# A nanobody against a NarL/FixJ family response regulator

The target was a DNA-binding response regulator of the NarL/FixJ family, from Actinomycetes. Its binding site consisted mainly of one face of a helix and the strand and loop that follow it.

Target sequence: MRGKGPSSAVAVHVAVVDPLPMFQQGVATVLAAAGYAVEEPADVLAWVRRDSRVVVLLTLGGEREWDLLGQLRGKEPAPAVIALLEEGAPVGLGVRAVRAGARSVLWRQVTAGALRRTVDATVDGQAVLPSVVAAALAAGTPTTAGRQSRLSEEQLSWLRRLAVGVTVAQLADDVGYSERAMYRLLHAVYQEMGVRTRVQAIMQAQDSGWLRPETGGPTAGPPGRG

Starting nanobody, numbered sequentially along the chain: EVQLVESGGGVVQPGGSLRLSCAASGFTLSDHSMSWYRQAAGIERELIASIYPGGSLYYVDSVKGRFTISRDNSENTMYLQMNSLRAEDTGLYYCAALIRSDSPSLRYKIYWGQGTLVTVSS

The predicted pose of the binder on its target:
């Protein structure tokens, strides 16, 4: 029994927002047995205004639920939200959930124990995240789309030179690679950017502002390559 | 009034079997999520099995393949068939009903039986 003593004046209320009744009931079984007041509100935005001690379990299944997360973040006070994602969801969705206001992220295919521990910790003001999501946040991963990859400064300098008309042959000579090696390295840059051609890479880099020349842009020594 | 009455506990040797019953009154068992919990001495109650209104089942890993939850709607009774019992299965077994109440919001309320003791010892 979770330490529910006679001195407790305020129960923690948990809303479960998920489209599957069996999942809602499974969650409610686990959390009600742990002493939480579990509810299935028709309008969770109205529901969170009634109590200051609330947690919302929100499955992010579509754009409506993503909009709802943003609206919950805008409440005063903002409720603690645990975002639920399908196991196998791209890590970027977990990052997006945190940036949109979720305190915790949990895979929806969760054990009863992990669910209870995540809710307990979230109620206590802690954030519980899958390790891969935490690592992605620490690395500064942008959005779920992954459109911006972290290119090295060296790779960016290659794109800048190509954008001003330096040929691949000239670039390769300048930086100390064979032309064939330079094509292979640029292909890896294109793959990292999610594009297929030199023209596409330059256009995407221009749209992202990466092609601004460096003042006094001296080259570093020959690139080390492993 | 919602009531849950467990029966069928007892003393059994390792490897043995028991069948627990949970007779429900005051509500229709098949309309609600029903569960079995286990409490060993000094430990919190743990969820071990559930049966949902649509017939879907849940088992905790430690009992999968050994325990079977079922229900008989005509008798308004839930069962737990426990096979290949181990010393670790010793504990007080509770049935629980998860009922959605009409009070000011759609709130889940969990109701408990009094428990039935299962002892697995040589």
């Amino acid at each position: 029994m979770r330490g529910k003593g006679p001195s407790s004046a305020v129960a923690v209320h948990v809303a479960v927002v998920d489209p599957l009744p069996m999942f809602q009931q499974g969650v409610a079984t686990v959390l009600a047995a742990a002493g939480y007041a579990v509810e299935e509100p028709a309008d969770v935005l109205a529901w969170v205004r009634r109590d200051s001690r609330v947690v919302v379990l929100l499955t992010l299944g579509g754009e409506r639920e993503w909009d709802l997360l943003g609206q919950l973040r805008g409440k005063e006070p903002a409720p603690a939200v645990i975002a639920l994602l399908e196991e196998g969801a791209p890590v970027g969705l977990g990052v997006r959930a945190v940036r949109a206001g979720a305190r915790s992220v949990l895979w929806r295919q969760v054990t009863a124990g992990a669910l209870r521990r995540t809710v307990d910790a979230t109620v206590d003001g802690q954030a519980v995240l899958p390790s891969v999501v935490a690592a992605a946040l620490a690395a500064g991963t942008p959005t779920t789309a992954g459109r911006q990859s972290r290119l090295s400064e060296e790779q960016l300098s290659w794109l800048r030179r190509l954008a001003v008309g330096v040929t691949v042959a000239q670039l390769a000579d300048d930086v100390g690679y064979s032309e064939r090696a330079m094509y292979r390295l640029l292909h890896a840059v294109y793959q990292e950017m999610g594009v297929r051609t030199r023209v596409q890479a330059i256009m995407q880099a221009q749209d992202s502002g990466w092609l601004r020349p460096e003042t006094g842009g001296p080259t570093a020594g020959p690139p080390g390559r492993g | 009034e919602v009531q849950l009455v467990e029966s069928g506990g007892g003393v059994v040797q390792p490897g043995g079997s028991l069948r627990l019953s949970c007779a429900a009154s005051g509500f229709t068992l098949s309309d609600h999520s029903m569960s079995w919990y286990r409490q060993a001495a000094g430990i919190e109650r743990e969820l071990i099995a559930s049966i949902y209104p649509g017939g879907s089942l849940y088992y905790v890993d430690s009992v999968k393949g050994r325990f079977t939850i079922s229900r008989d709607n005509s008798e308004n009774t839930m069962y737990l068939q426990m096979n290949s019992l181990r010393a670790e299965d010793t504990g007080l077994y509770y049935c629980a009903a998860l009922i959605r109440s009409d009070s000011p919001s759609l709130r889940y309320k969990i109701y408990w039986g009094q428990g039935t003791l299962v002892t697995v010892s040589s």

The target helix presented Met22, Gln25 and Thr29 among the small residues Gly26, Ala28, Ala32 and Ala33. Beside it lay Val38 and an acidic pair, Glu39 and Glu40. The nanobody covered the helix with residues from all three complementarity-determining regions (CDRs) and the framework, while CDR3 also reached the strand and the acidic pair.

All structures here were computed, so every effect on binding is a prediction and not a measurement. Each mutant was compared with its template, the best design up to that point.

## L29I/Y108R

The L29I/Y108R mutant was predicted to bind far more weakly than the starting design. Leu29 in CDR1 had made no persistent contact with the target, whereas Tyr108 in CDR3 had rested against target Ala28 and Val38 and shared a main-chain hydrogen bond with the latter. The mutant could not be placed reliably on the target. A flexible, charged arginine may have suited this nonpolar patch poorly, but the two mutations were not separated. Neither was kept.

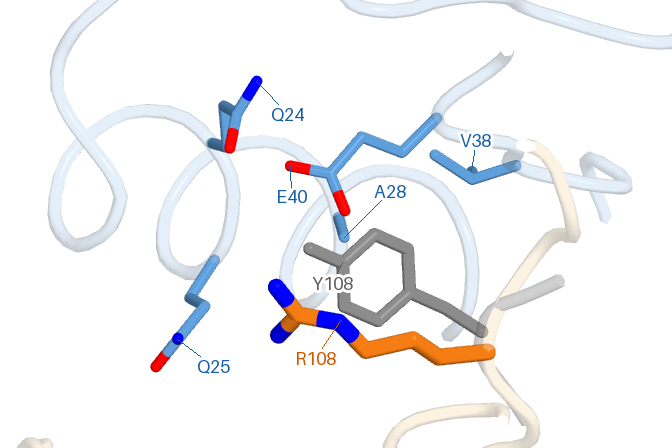
Y108R overlaid on the template's pose, with the old side chain gray, the new one orange and target Gln25, Ala28, Val38 and Glu40 among the residues in blue. Throughout, dashed lines are the polar contacts of just the one model drawn; the text goes by what most predictions agree on, which may be fewer bonds.

## G54D/L106Y

As for G54D/L106Y, the nanobody ended up with better predicted binding. Gly54 in CDR2 had lacked a steady partner, but Asp54 lay against target Met22. The neighboring Pro53 also gained contact with that methionine, while binder Ser56 lost it. In CDR3, Tyr106 only grazed target residues 38 to 40, as leucine had. Repacking around Met22 was a plausible cause, although neither mutation was tested alone. This mutant became the template.

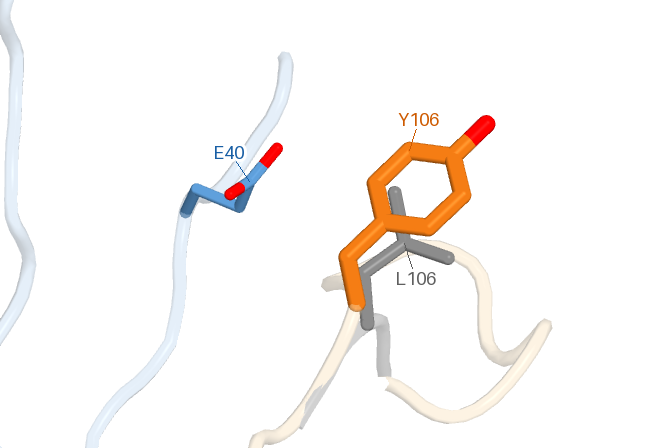
L106Y beside target Glu40.

## L98Y

The complex bearing L98Y was modelled as far looser than that of the template. Leu98 in CDR3 had sat against target Gln25, Ala28 and Thr29, in the middle of the helix face. With tyrosine there, no dependable binding geometry emerged. The longer ring and its hydroxyl probably could not fit a space that suited leucine, which was retained.

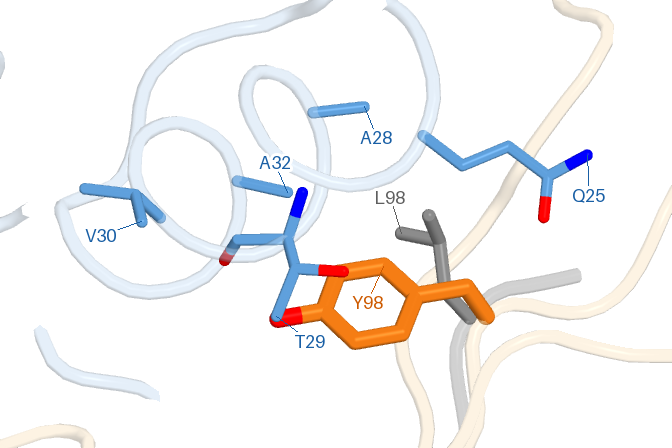
L98Y overlaid on the template's pose, near target Gln25, Ala28 and Thr29.

## Y108L

The Y108L mutant was expected to show much weaker binding than the template. By this stage, binder Tyr108 touched target Gln25, Ala28, Val38 and Glu40, with hydrogen bonds to Glu40 and the Val38 backbone. The leucine mutant had no well-defined position on the target and was dropped. Leucine is hydrophobic but has neither a flat ring nor a polar tip, so nonpolar character alone appeared insufficient here.

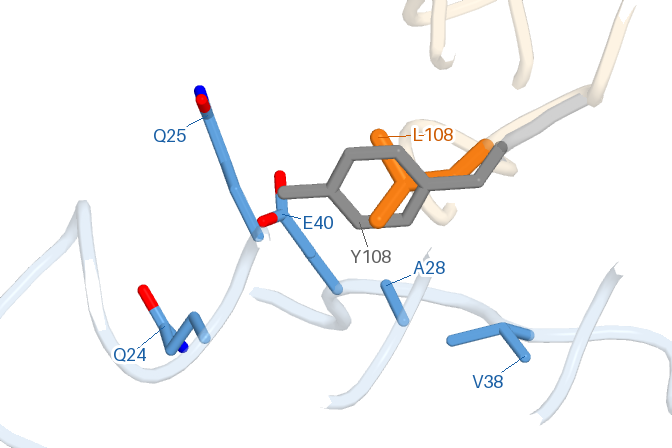
Y108L with target Gln25, Ala28, Val38 and Glu40.

## L98Y/R107N

With L98Y/R107N, the nanobody came out far worse in predicted binding. Besides replacing Leu98 on the helix, this pair removed the CDR3 arginine that had formed a salt bridge with target Glu39. The arrangement of the complex was again uncertain. Since L98Y alone had caused a large loss, little could be learned about Asn107, and the template stood.

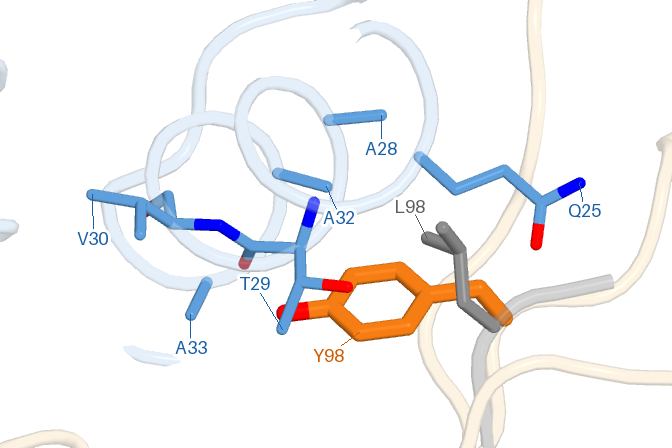
L98Y from the double mutant, overlaid on the template's pose near target Gln25, Ala28, Thr29 and Ala32.

## Y108H

The complex formed with Y108H was predicted to be looser than that of the template. Binder His108 preserved the hydrogen bonds to target Val38 and Glu40 and the packing against them and Ala28, but did not reach Gln25. The penalty was milder than with leucine, suggesting that a smaller polar ring could do part of tyrosine's work. Tyrosine stayed.

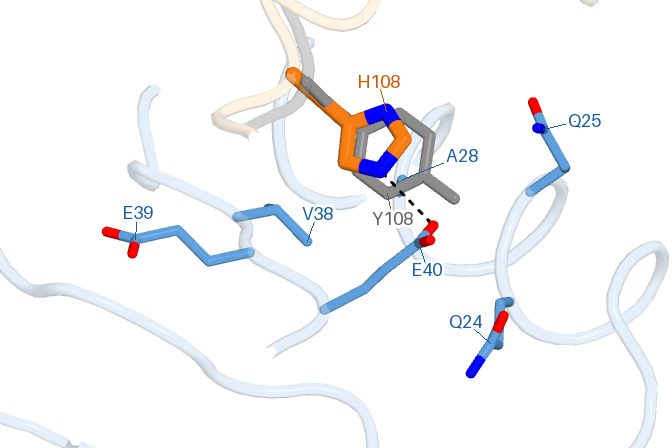
Y108H with target Gln25, Ala28, Val38 and Glu40.

## P53S

The P53S mutant was predicted to bind more strongly than the template. Pro53 in CDR2 had leaned on target Met22, whereas Ser53 hydrogen-bonded to target Gln25 through both its backbone and its side chain. Proline has neither a backbone NH nor a hydroxyl, so serine probably satisfied the glutamine's amide better.

Elsewhere in the binder, Ser33 exchanged its hydrogen bond to Gln25 for simple packing, Tyr108 lost touch with Gln25, and Tyr106 gained a main-chain hydrogen bond with target Glu40. P53S was carried forward.

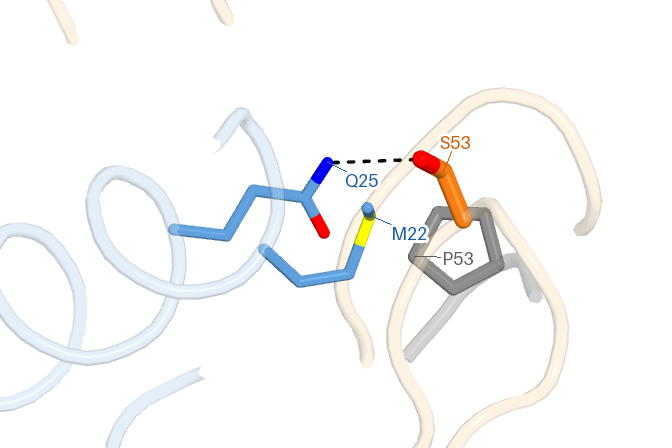
P53S beside target Met22 and Gln25.

## S33W

As for S33W, the nanobody ended up binding far worse in the models. Ser33 in CDR1 had touched only target Gln25, while tryptophan also spread over Met22, Gly26 and Thr29. However, binder Leu47 lost its contact with Thr29, Tyr52 its contact with Gly26, and Ser53 its backbone hydrogen bond to Gln25. The bulky indole apparently made its contacts by displacing well-placed neighbors, and it was not kept.

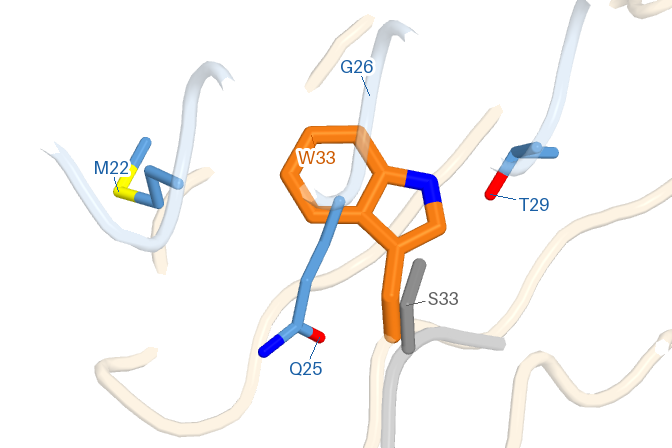
S33W with target Met22, Gln25, Gly26 and Thr29.

## S33A

The complex bearing S33A was computed to be tighter than that of the template. Binder Ala33 lay against target Gln25 just as serine had, so the contacts did not explain the gain. Possibly the serine hydroxyl, no longer bonded to Gln25, had been costly to bury, and alanine removed that cost without adding bulk. The mutation joined the template.

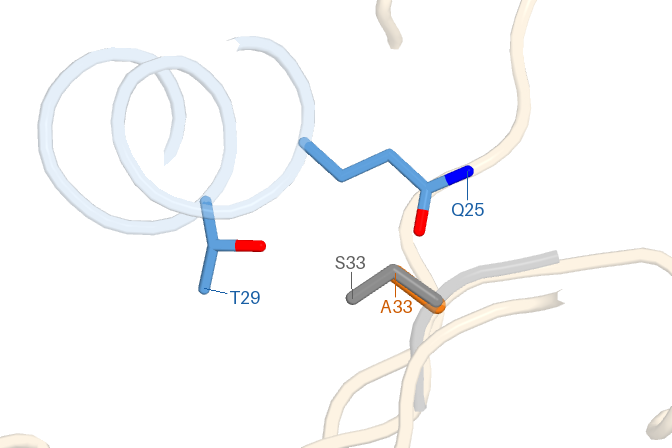
S33A beside target Gln25 and Thr29.

## S53F

The S53F mutant was expected to show weaker binding than the template. Phenylalanine at this CDR2 position covered target Pro21, Met22 and Gln25, but serine's hydrogen bonds to Gln25 disappeared. The broader nonpolar contact seemingly did not repay the loss of well-aligned polar bonds, and serine remained.

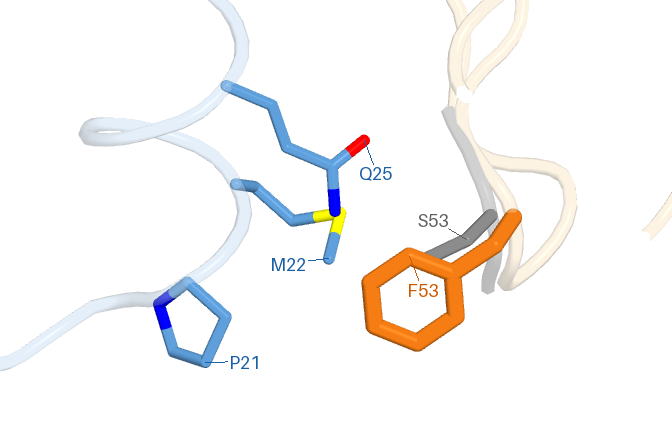
S53F with target Pro21, Met22 and Gln25.

## S53I/L98I

With S53I/L98I, predicted binding ended up much worse. Binder Ile53 touched target Gln25 without hydrogen bonding to it. Ile98 kept leucine's contacts with target Ala28 and Thr29 but lost Gln25, perhaps because isoleucine branches closer to the backbone. Both mutations thus took an interaction away from the same glutamine, although their shares of the penalty were unknown. Both were discarded.

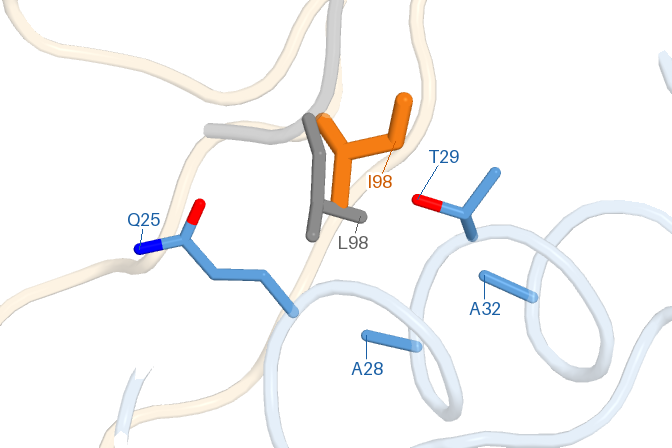
L98I with target Gln25, Ala28, Thr29 and Ala32.

## A33V/R100S

The complex formed with A33V/R100S was modelled as far looser than that of the template. Arg100 in CDR3 had made a salt bridge with target Glu40, and serine found no lasting contact in its place. Binder Val33 still met target Gln25, and Tyr108 regained contact with it, but Ser53 lost its hydrogen bonds there and framework Tyr37 no longer packed against target Thr29. Crowding by valine, loss of the charge pair or both could have been responsible. The template was unchanged.

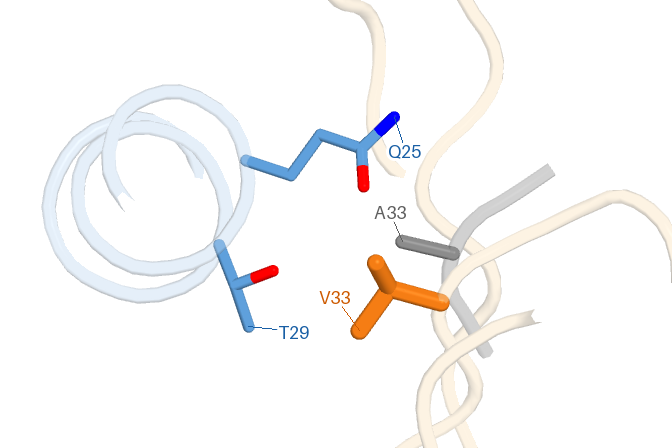
A33V beside target Gln25 and Thr29.

## S53N/S105Y

The S53N/S105Y mutant was predicted to bind more weakly than the template. Although polar, binder Asn53 merely brushed target Met22 and Gln25 and did not reproduce serine's hydrogen bonds. In CDR3, where Ser105 had only skimmed the acidic pair, Tyr105 lay against target Glu39 and Trp47 and made a main-chain hydrogen bond with Glu40. The loss at Gln25 may have outweighed these additions, but S105Y was not examined alone. Neither mutation was retained.

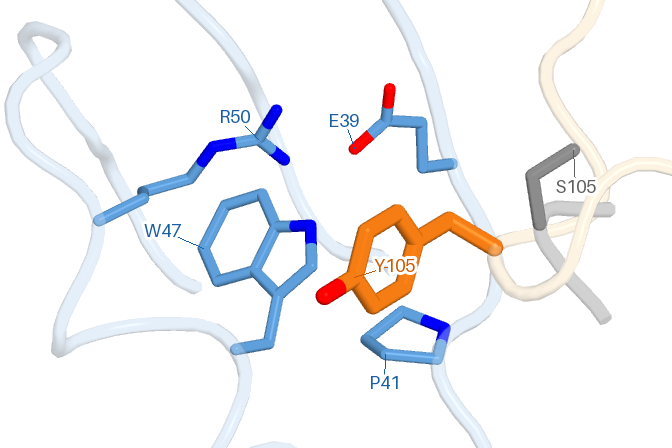
S105Y with target Glu39, Pro41, Trp47 and Arg50.

## R107L

As for R107L, the nanobody ended up with better computed binding. Arg107 in CDR3 had formed a salt bridge with target Glu39, but it also lay near the positive charge of target Arg50. Leucine kept the packing against Glu39 and added target Ala37, while binder Ser105 gained contact with target Pro41. Relief of repulsion and added nonpolar contact probably outweighed the lost salt bridge. The mutation was kept.

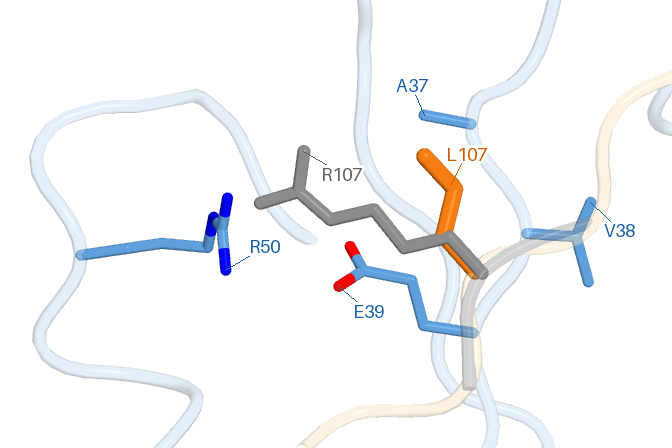
R107L with target Ala37, Val38, Glu39 and Arg50.

## The design bearing S33A/P53S/G54D/L106Y/R107L

The best design of the series carried these five mutations. It was predicted to bind far better than the starting nanobody, and its interface was modelled with confidence.

Final sequence: EVQLVESGGGVVQPGGSLRLSCAASGFTLSDHAMSWYRQAAGIERELIASIYSDGSLYYVDSVKGRFTISRDNSENTMYLQMNSLRAEDTGLYYCAALIRSDSPSYLYKIYWGQGTLVTVSS

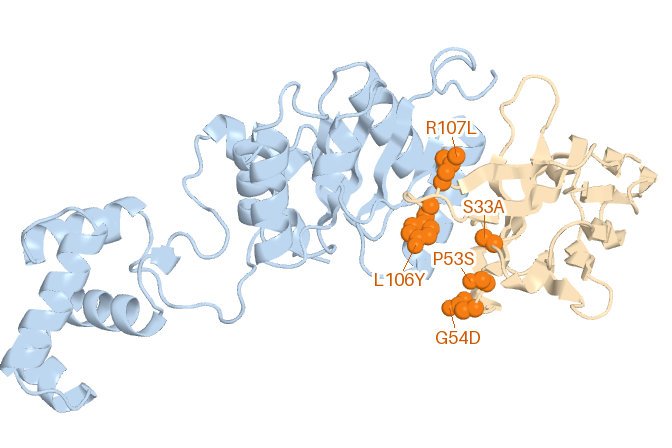
The final complex, with the target pale blue, the nanobody pale orange and the side chains that differ from the start as orange spheres.

## What the target asked of a binder

Along the target helix, the predictions favored a close fit around Gln25: a small alanine at binder position 33, a hydrogen-bonding serine at 53 and leucine at 98. Binder Tyr52 and Asp54 covered the Met22 end, while Tyr37, Leu47, Ile110 and Trp112 covered the stretch from target Thr29 to Ala33. Framework Glu44 met the target's N-terminus and Arg116. Of these surrounding positions, only 54 was varied, and only together with 106.

Along the target's strand and acidic loop, the predictions favored tyrosine at binder position 108, combining ring packing with hydrogen bonding, and leucine over arginine at 107. Binder Arg100 remained paired with target Glu40, although its contribution was never isolated. The models argued against bulk at binder positions 33 and 98, trading the hydrogen bonds of Ser53 for more surface contact, replacing Tyr108 with a smaller or nonaromatic residue, and placing a positive charge beside target Arg50.